A nanobody against an archaeal SCP2 domain-containing protein

Exposed leucines offer a binder plenty of nonpolar surface to bury, but little to fix its orientation. That was the problem at this site on an SCP2 domain-containing protein from Candidatus Bathyarchaeota, where leucine-bearing helices and a strand carrying a tryptophan lay among lysines and polar backbone groups. All the structures and binding effects described here came from computation rather than experiment.

Target sequence: MAFQERFESGVARFNKKVRESREILEVLEEYDGRSITLKVTDDTVYVFKIGREGLSLEVSPANPLEDMYLETSSQVLRRMLDEKKLNPTDLLLGKIKWRNISLKEVSIVKRLLEA

Starting nanobody: QVQLVESGGGLVQAGGSLRLSCAVSGRTSSDQIDGWFRQAPGKEREFVATIIHILGGTLYADSVKGRFTISRDTAKNMVFLQMNSLKIEDTALYYCAVASPYRGGNLTKPEAYDYWGQGTQVTVSS

Co-folded model of the target and the binder:
């Protein structure tokens, strides 16, 4: 679980900000009950569940949810997290794969990651 | 049905400039990616540039980086390729292409694109 502590800290930091931002509350309301499955091809699967009060994380679940889905390598993921930036070049080169998530939704994630 | 028509090709001296245009009709989704490829006689179709406009991202082949600029006018459904400092080796048939819908593949590969224009010839003379 190469990213577990980092994701736990990020979720805690994000959830602390939820009460301080109308924009974040509106996004959470829209996506309440949805989940994001992140497969890190050389590590494990992380599932982020979206609720009105914030995000929750499940690491290496026995039965991963199939809703919004992202797949990438630990190298790409580490760069994205270190830089707090979704690099369009990684998308254009096919280093990040996705299902059941639109380019508009990817742009929302990009904006939130960079804030 | 997405249809693409390229224009703006022609004969130009080395060091000169051309602007290619691609009129795109029949777009049904905002989840579309636009690109330019080129093919010289006896060679495979090669990547030139691609744009993912909703994220503000572009990618260029190393051979054209710094000289070519891809852009999109969403309101007019036009894609452009501004070509500056043209070289003899830029001589080729230039194609615009659209991936629709984009499914997360490598956009430097022709296989990632679903629709293609018929091409416009660019000839660079010494």
């Amino acid at each position: 679980m190469a990213f577990q502590e980092r994701f736990e800290s990020g979720v805690a930091r994000f959830n602390k900000k939820v009460r301080e931002s109308r924009e974040i509350l509106e996004v959470l309301e829209e996506y309440d009950g949805r989940s994001i499955t992140l497969k890190v091809t050389d590590d494990t699967v992380y599932v982020f569940k979206i609720g009105r009060e914030g995000l929750s994380l499940e690491v290496s679940p026995a039965n991963p949810l199939e809703d919004m889905y992202l797949e990438t390598s630990s190298q790409v993921l580490r760069r994205m997290l270190d830089e707090k930036k979704l690099n369009p070049t990684d998308l254009l080169l096919g280093k990040i794969k996705w299902r059941n998530i639109s380019l508009k939704e990817v742009s929302i994630v990009k904006r939130l990651l960079e804030a | 049905q997405v249809q693409l028509v390229e224009s703006g090709g022609g004969l130009v001296q080395a060091g000169g400039s051309l602007r290619l245009s691609c009129a795109v009709s029949g777009r049904t989704s905002s989840d579309q990616i636009d690109g330019w490829f080129r093919q010289a006689p006896g060679k495979e179709r090669e990547f030139v540039a691609t744009i993912i406009h909703i994220l503000g991202g572009t990618l260029y082949a190393d051979s054209v980086k710094g000289r070519f600029t891809i852009s999109r006018d969403t309101a007019k459904n036009m894609v452009f390729l501004q070509m500056n400092s043209l070289k003899i080796e830029d001589t080729a048939l230039y194609y615009c292409a659209v991936a629709s819908p984009y499914r997360g593949g490598n956009l430097t590969k022709p296989e990632a694109y679903d629709y293609w224009g018929q091409g416009t010839q660019v000839t660079v003379s010494s």

Numbering runs sequentially along each chain, with no antibody scheme, and residues belong to the binder unless marked as the target's. Initially, CDR1 rested against target L103, CDR2 spread over the helical residues, and CDR3 met target L91, L92, L93 and W98. Each trial mutated the running best and was compared with it.

Trial 1. I33W/L55W/G105Y ranked far lower than the starting design. I33 in CDR1 had contacted target L103, L55 in CDR2 had lain against target V106 and S107, and G105 in CDR3 had skimmed target L91 to G94. The variant could not be placed reliably. Three new aromatic side chains may have crowded the interface, though none could be singled out.

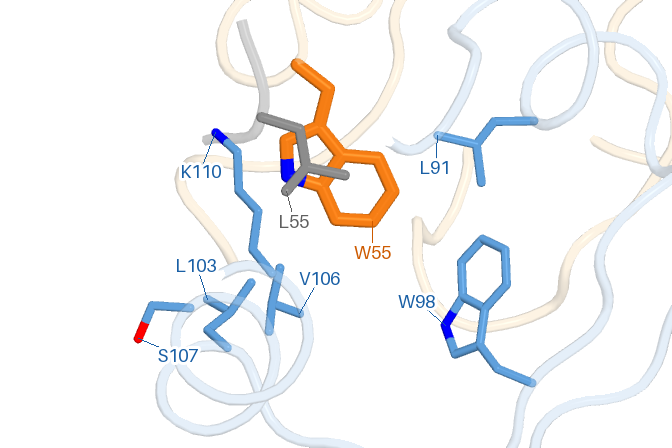
L55W near target L91, L103, V106 and S107, with the old side chain gray, the new one orange and target residues blue. These views use one predicted model apiece and draw its polar contacts as dashes; some don't hold up in repeat predictions, and the text doesn't count them.

Trial 2. T108W, in CDR3, gave a poorer predicted binder. The threonine had only grazed target L92 and L93, and with tryptophan no dependable binding mode emerged. Nearby leucines were apparently not enough to make a large ring useful here.

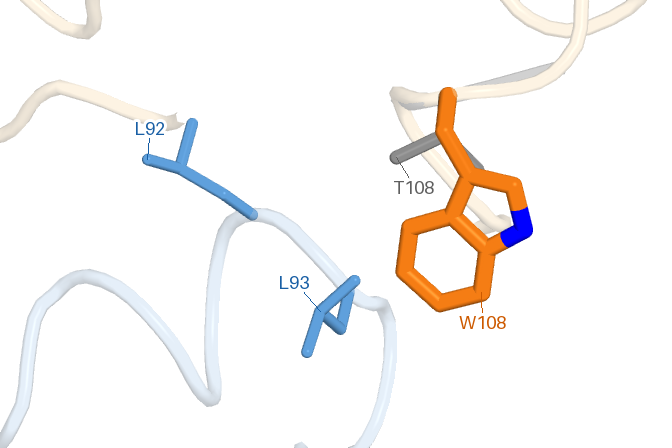
T108W beside target L92 and L93, with the variant laid onto the earlier pose.

Trial 3. D31S/I54L was predicted to diminish binding. D31 in CDR1 had touched target L103, while I54 in CDR2 had rested on target L103 and K104. The new arrangement was uncertain. Either losing an acid near a lysine or changing the side chain's branching could have been responsible.

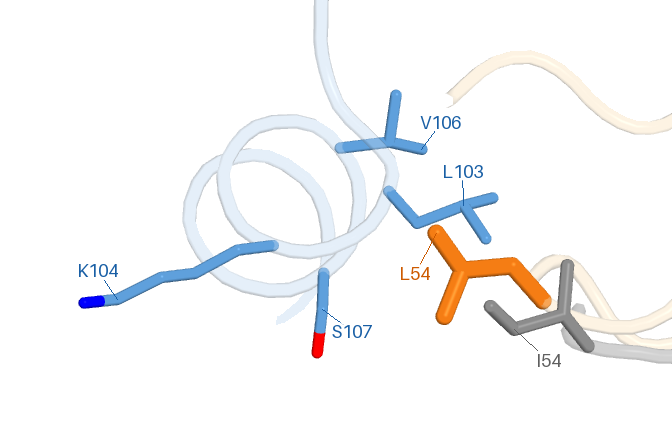
I54L with target L103, K104, V106 and S107.

Trial 4. G57S/Y102N left the ranking about level, and the starting design was kept. Position 57 in CDR2 stayed marginal to target P88 and L92. In CDR3, asparagine gave up the tyrosine's hydrogen bond to the target L91 backbone and its packing against target W98. The backbones of P101 and G105 gained hydrogen bonds to target W98 and G94, respectively, which may have compensated.

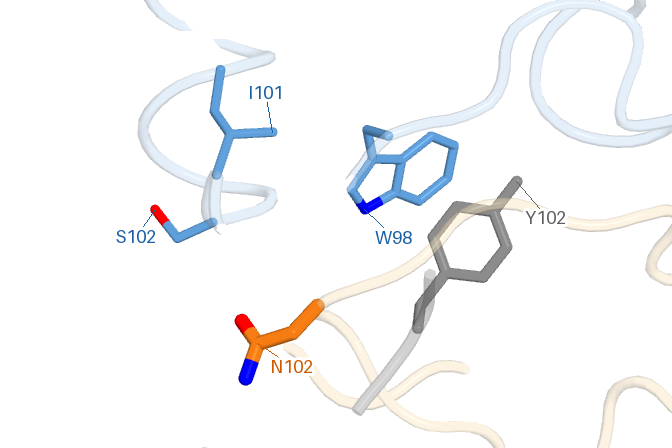
Y102N near target W98, I101 and S102, with the old binder laid onto the new pose.

Trial 5. With I54Q/L59I/G104R, the design ranked lower. The mutations made a partner of target L103 polar, reshaped the CDR2 leucine covering target L92 and L93, and added positive charge to CDR3 near target K97. Any of these might have hurt, and the modelled complex was too uncertain to distinguish them.

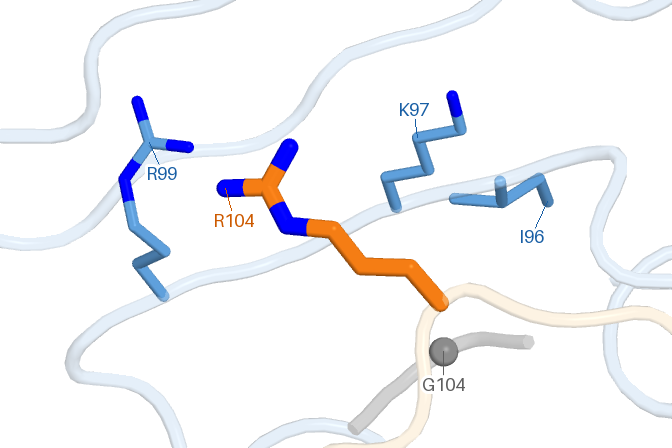
G104R superimposed on the earlier pose, beside target I96, K97 and R99.

Trial 6. G57R/L107R made a much poorer predicted binder. L107 in CDR3 had held target L92 through both side-chain packing and a main-chain hydrogen bond, and G57 had sat at that leucine's margin. No convincing pose was found, plausibly because arginines are costly to bury against nonpolar surface.

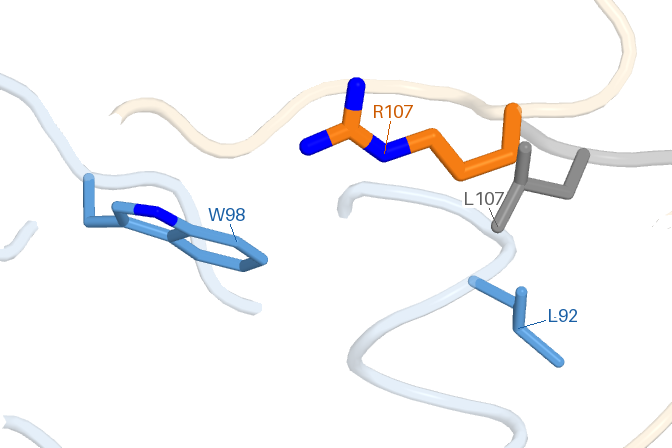
L107R next to target L92 and W98.

Trial 7. L55R alone was predicted to diminish binding sharply. Leucine had fitted against target V106 and S107, whereas the arginine variant had no trustworthy placement. The single mutation suggested that this helical patch needed a nonpolar partner, and nearby target K110 may also have repelled the charge.

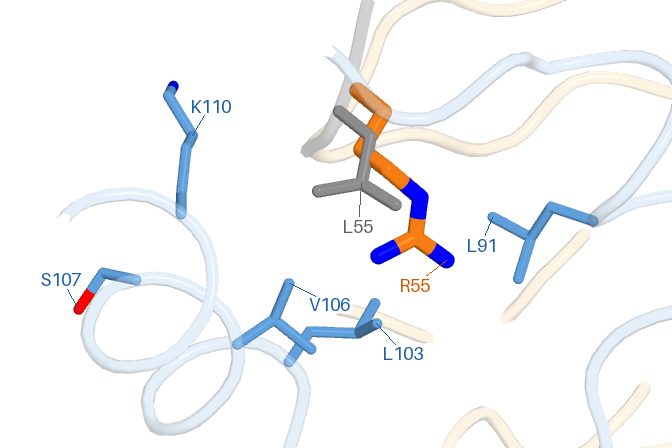
L55R among target L91, L103, V106, S107 and K110.

Trial 8. Y102D/R103Y/L107P ranked far lower. These CDR3 mutations removed the tyrosine contacting target L91 and W98, an arginine brushing target W98, and the leucine on target L92. The resulting geometry was unresolved. Proline restricts the backbone and lacks an amide hydrogen, so it may have disrupted the main-chain bond to target L92, but the loop's charge changed too.

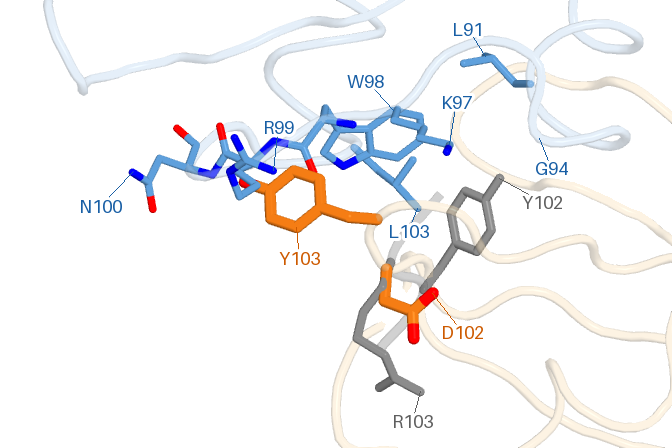
Y102D/R103Y overlaid on the earlier pose, near target L91, K97, W98 and R99.

Trial 9. Y102R was predicted to boost binding greatly and became the running best. Arginine lost the tyrosine's bond to target L91 and only brushed target W98, R99 and N100. The gains lay elsewhere: G104 formed a main-chain hydrogen bond with target W98, and L55 reached target P88. CDR3 may have settled better along the strand, although simply removing tyrosine seemed insufficient, since the Y102N variant had only tied.

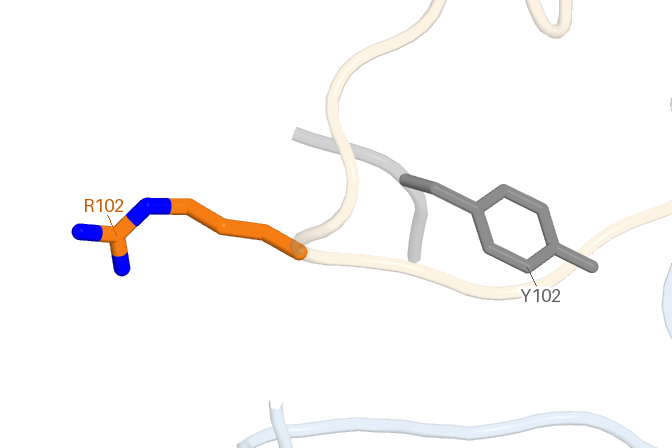
Y102R, with the old binder laid onto the new pose and no target residue close enough to draw.

Trial 10. S30D/N106L made no appreciable difference to the ranking and was not carried forward. Position 30 in CDR1 had no persistent target contact in either form. At 106 in CDR3, leucine lay against target L93 as asparagine had, so extra hydrophobicity there seemed to add little.

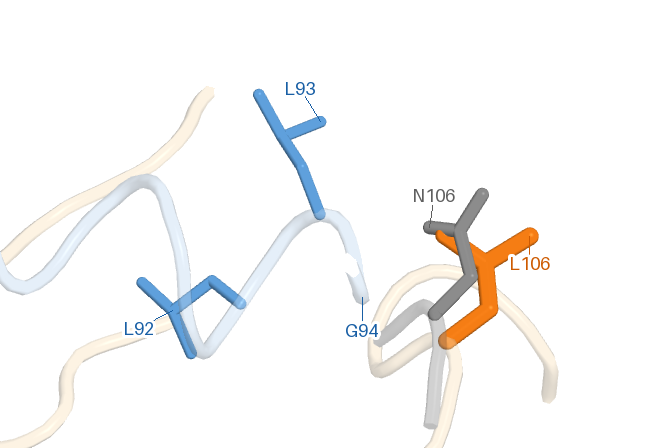
N106L alongside target L92, L93 and G94.

Trial 11. L59F/N106S was a far poorer predicted binder. Serine kept the contact with target L93, but phenylalanine left that residue for target P88 while staying on target L92. The pose shifted, bringing D31, I52 and I54 onto target W98 and breaking D31's hydrogen bonds to the backbone of target L103 and K104. The larger ring may have displaced the binder, though it was not tested alone.

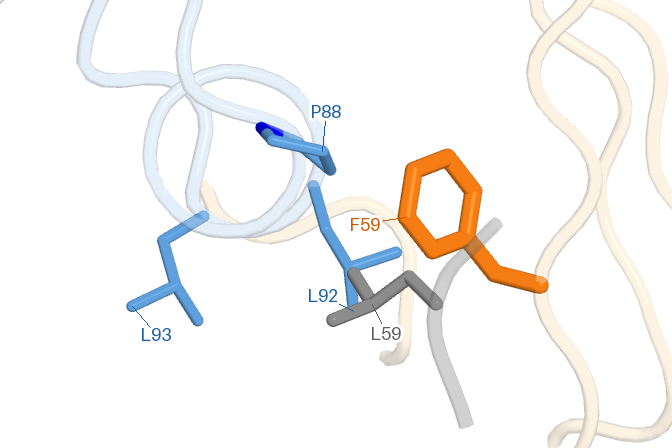
L59F with target P88, L92 and L93.

Trial 12. T50A/I54K ranked far below the running best. Alanine trimmed a CDR2 contact with target L92, and lysine put a positive charge where isoleucine had met target L103 and K104. Lost packing and charge repulsion were both plausible, but there was no reliable structure to check them against.

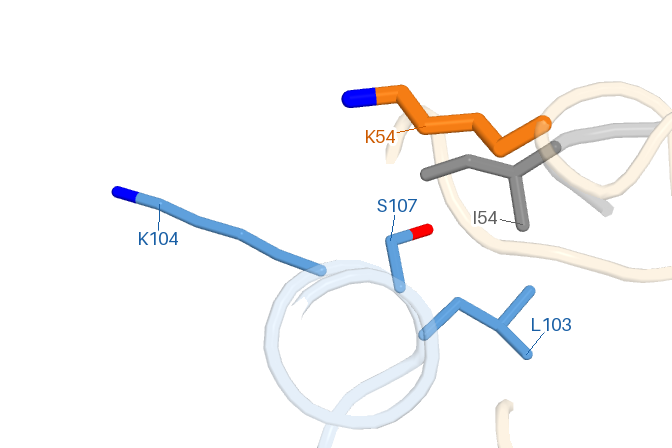
I54K near target L103, K104 and S107.

Trial 13. T28I/Q32R/L107F ranked higher, and all three mutations joined the running best. F107 preserved the packing and main-chain bond with target L92 while also reaching target W98. In CDR1, I28 made no lasting contact and R32 just grazed target L103. I33 gained target L92, R102 a backbone bond with target N100, and R103 a contact with target R99, while D31 lost its hold on target L103 and K104. An aromatic ring bridging leucine and tryptophan was an attractive explanation, but its share was not isolated.

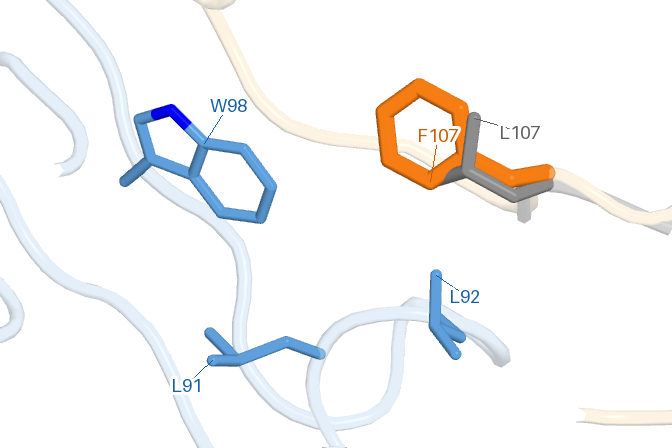
L107F beside target L91, L92 and W98.

Trial 14. G56H/G104N produced a better predicted binder and was carried forward. H56 in CDR2 remained at the fringe of target P88. N104 still hydrogen-bonded to the target W98 backbone, and now had a side chain to lay against target K97 and W98. L55 added target L91, although I33 left target L103 and the recent contacts of R102 and R103 disappeared. A closer fit to the strand may explain the pair's advantage.

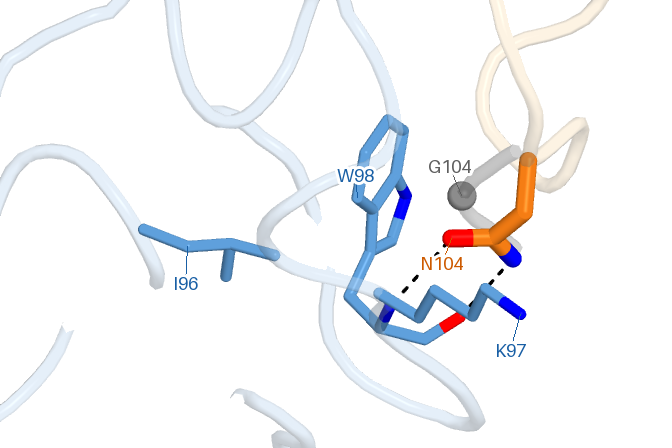
G104N with target I96, K97 and W98.

Trial 15. Predicted binding diminished steeply with D31W/L59F/R103F. Each ring found partners: W31 met target L103 and V106, F59 traded target L92 for target T89, and F103 gained packing and a backbone bond with target W98. However, I33 lost target W98, and both I52 and I54 lost target L103. The added bulk apparently cost more in established packing than it returned.

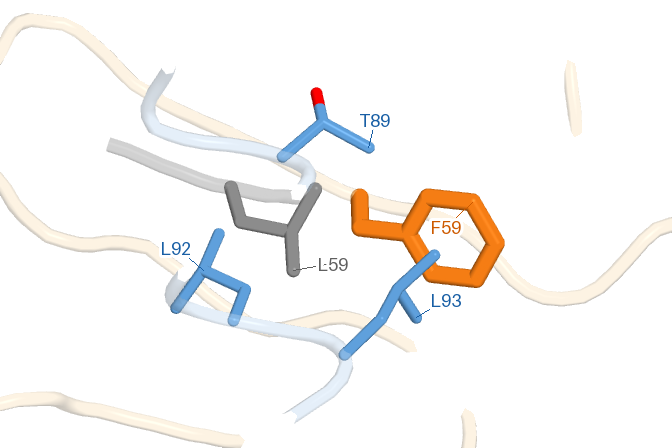
L59F near target T89, L92 and L93.

Trial 16. I54Y/R102K ranked about the same, leaving the running best unchanged. Tyrosine retained target K104 but not target L103, and lysine lacked even the arginine's glancing contacts. D31 picked up target S102 and L103, including a hydrogen bond to the latter's backbone, perhaps offsetting the losses.

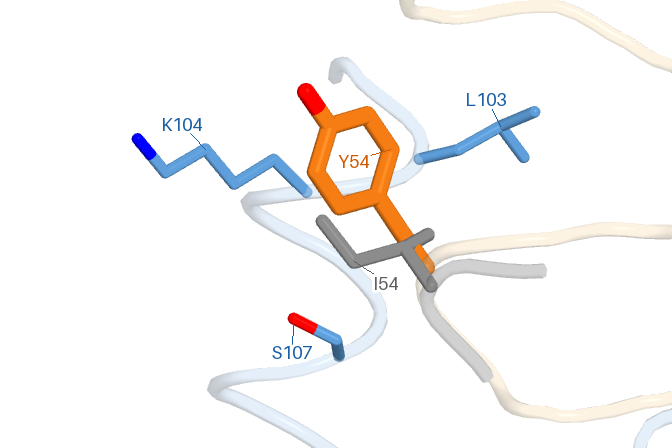
I54Y beside target L103, K104 and S107.

Trial 17. K109Y had essentially no effect on predicted binding and was not retained. Neither side chain at this CDR3 position engaged the target consistently, as expected for a residue outside the interface.

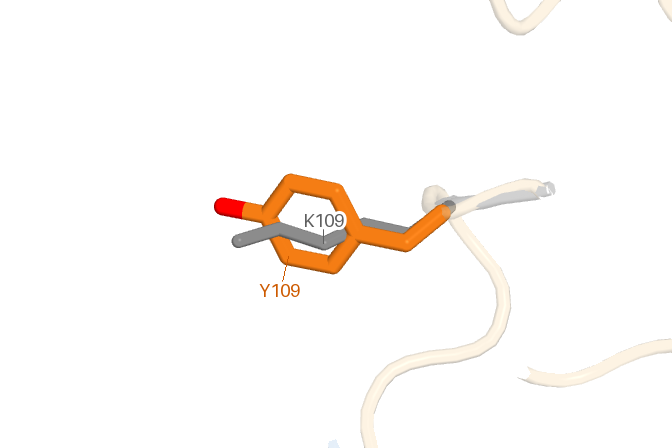
K109Y, with no target residue near enough to be shown.

Trial 18. L55D ranked much lower. Leucine had by then spanned target P88, L91, V106 and S107, and aspartate held none of them. I52 exchanged target L103 for target P88, while I33 and F107 both lost target W98. A short, charged side chain probably could not replace leucine in this largely nonpolar patch, and the disturbance reached all three CDRs.

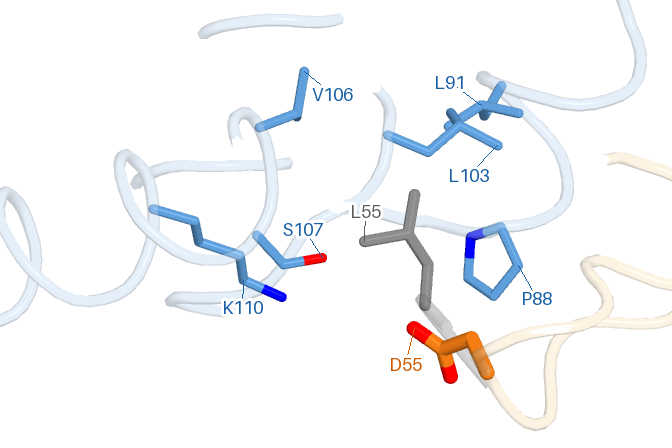
L55D among target P88, L91, V106 and S107.

The overall best was the design from trial 14, which carried T28I/Q32R/G56H/Y102R/G104N/L107F. It ranked far higher than the start, and its interface was predicted with confidence.

Final sequence: QVQLVESGGGLVQAGGSLRLSCAVSGRISSDRIDGWFRQAPGKEREFVATIIHILHGTLYADSVKGRFTISRDTAKNMVFLQMNSLKIEDTALYYCAVASPRRNGNFTKPEAYDYWGQGTQVTVSS

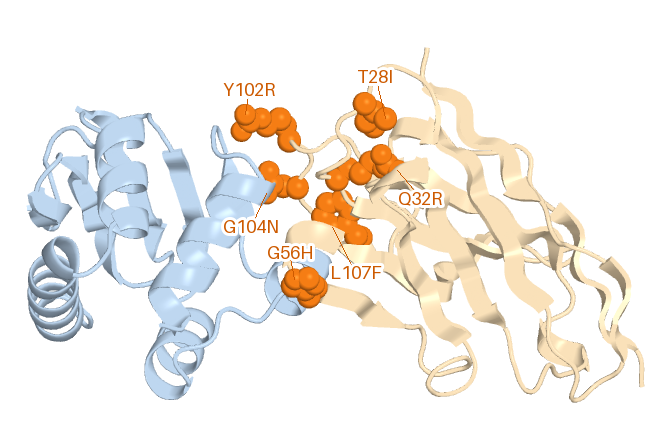
The whole final complex, with the target pale blue, the binder pale orange and side chains that differ from the start as orange spheres.

Overall, the predictions favored a fitted hydrophobic face with backbone hydrogen bonds along its side. I33, T50, I52, I54 and L59 together covered target L91, L92, L93, W98 and L103, mostly with medium-sized aliphatic side chains. The clearest preference was for leucine at 55, against target P88, L91, V106 and S107. In CDR3, the favored design had aromatic F107 across target L92 and W98, small polar N104 on the strand, and N106 on target L93, with hydrogen bonds from P101 and N104 to target W98, G105 to target G94, and F107 to target L92. Arginine at 102 gave the only gain traced to a single mutation, despite making little contact itself.

The predictions argued against either charge at 55 and against tryptophan at 108. More tentatively, because the mutations came in groups, they disfavored lysine or glutamine at 54, phenylalanine at 59, arginine or proline at 107, and several large rings added at once to positions already at the interface.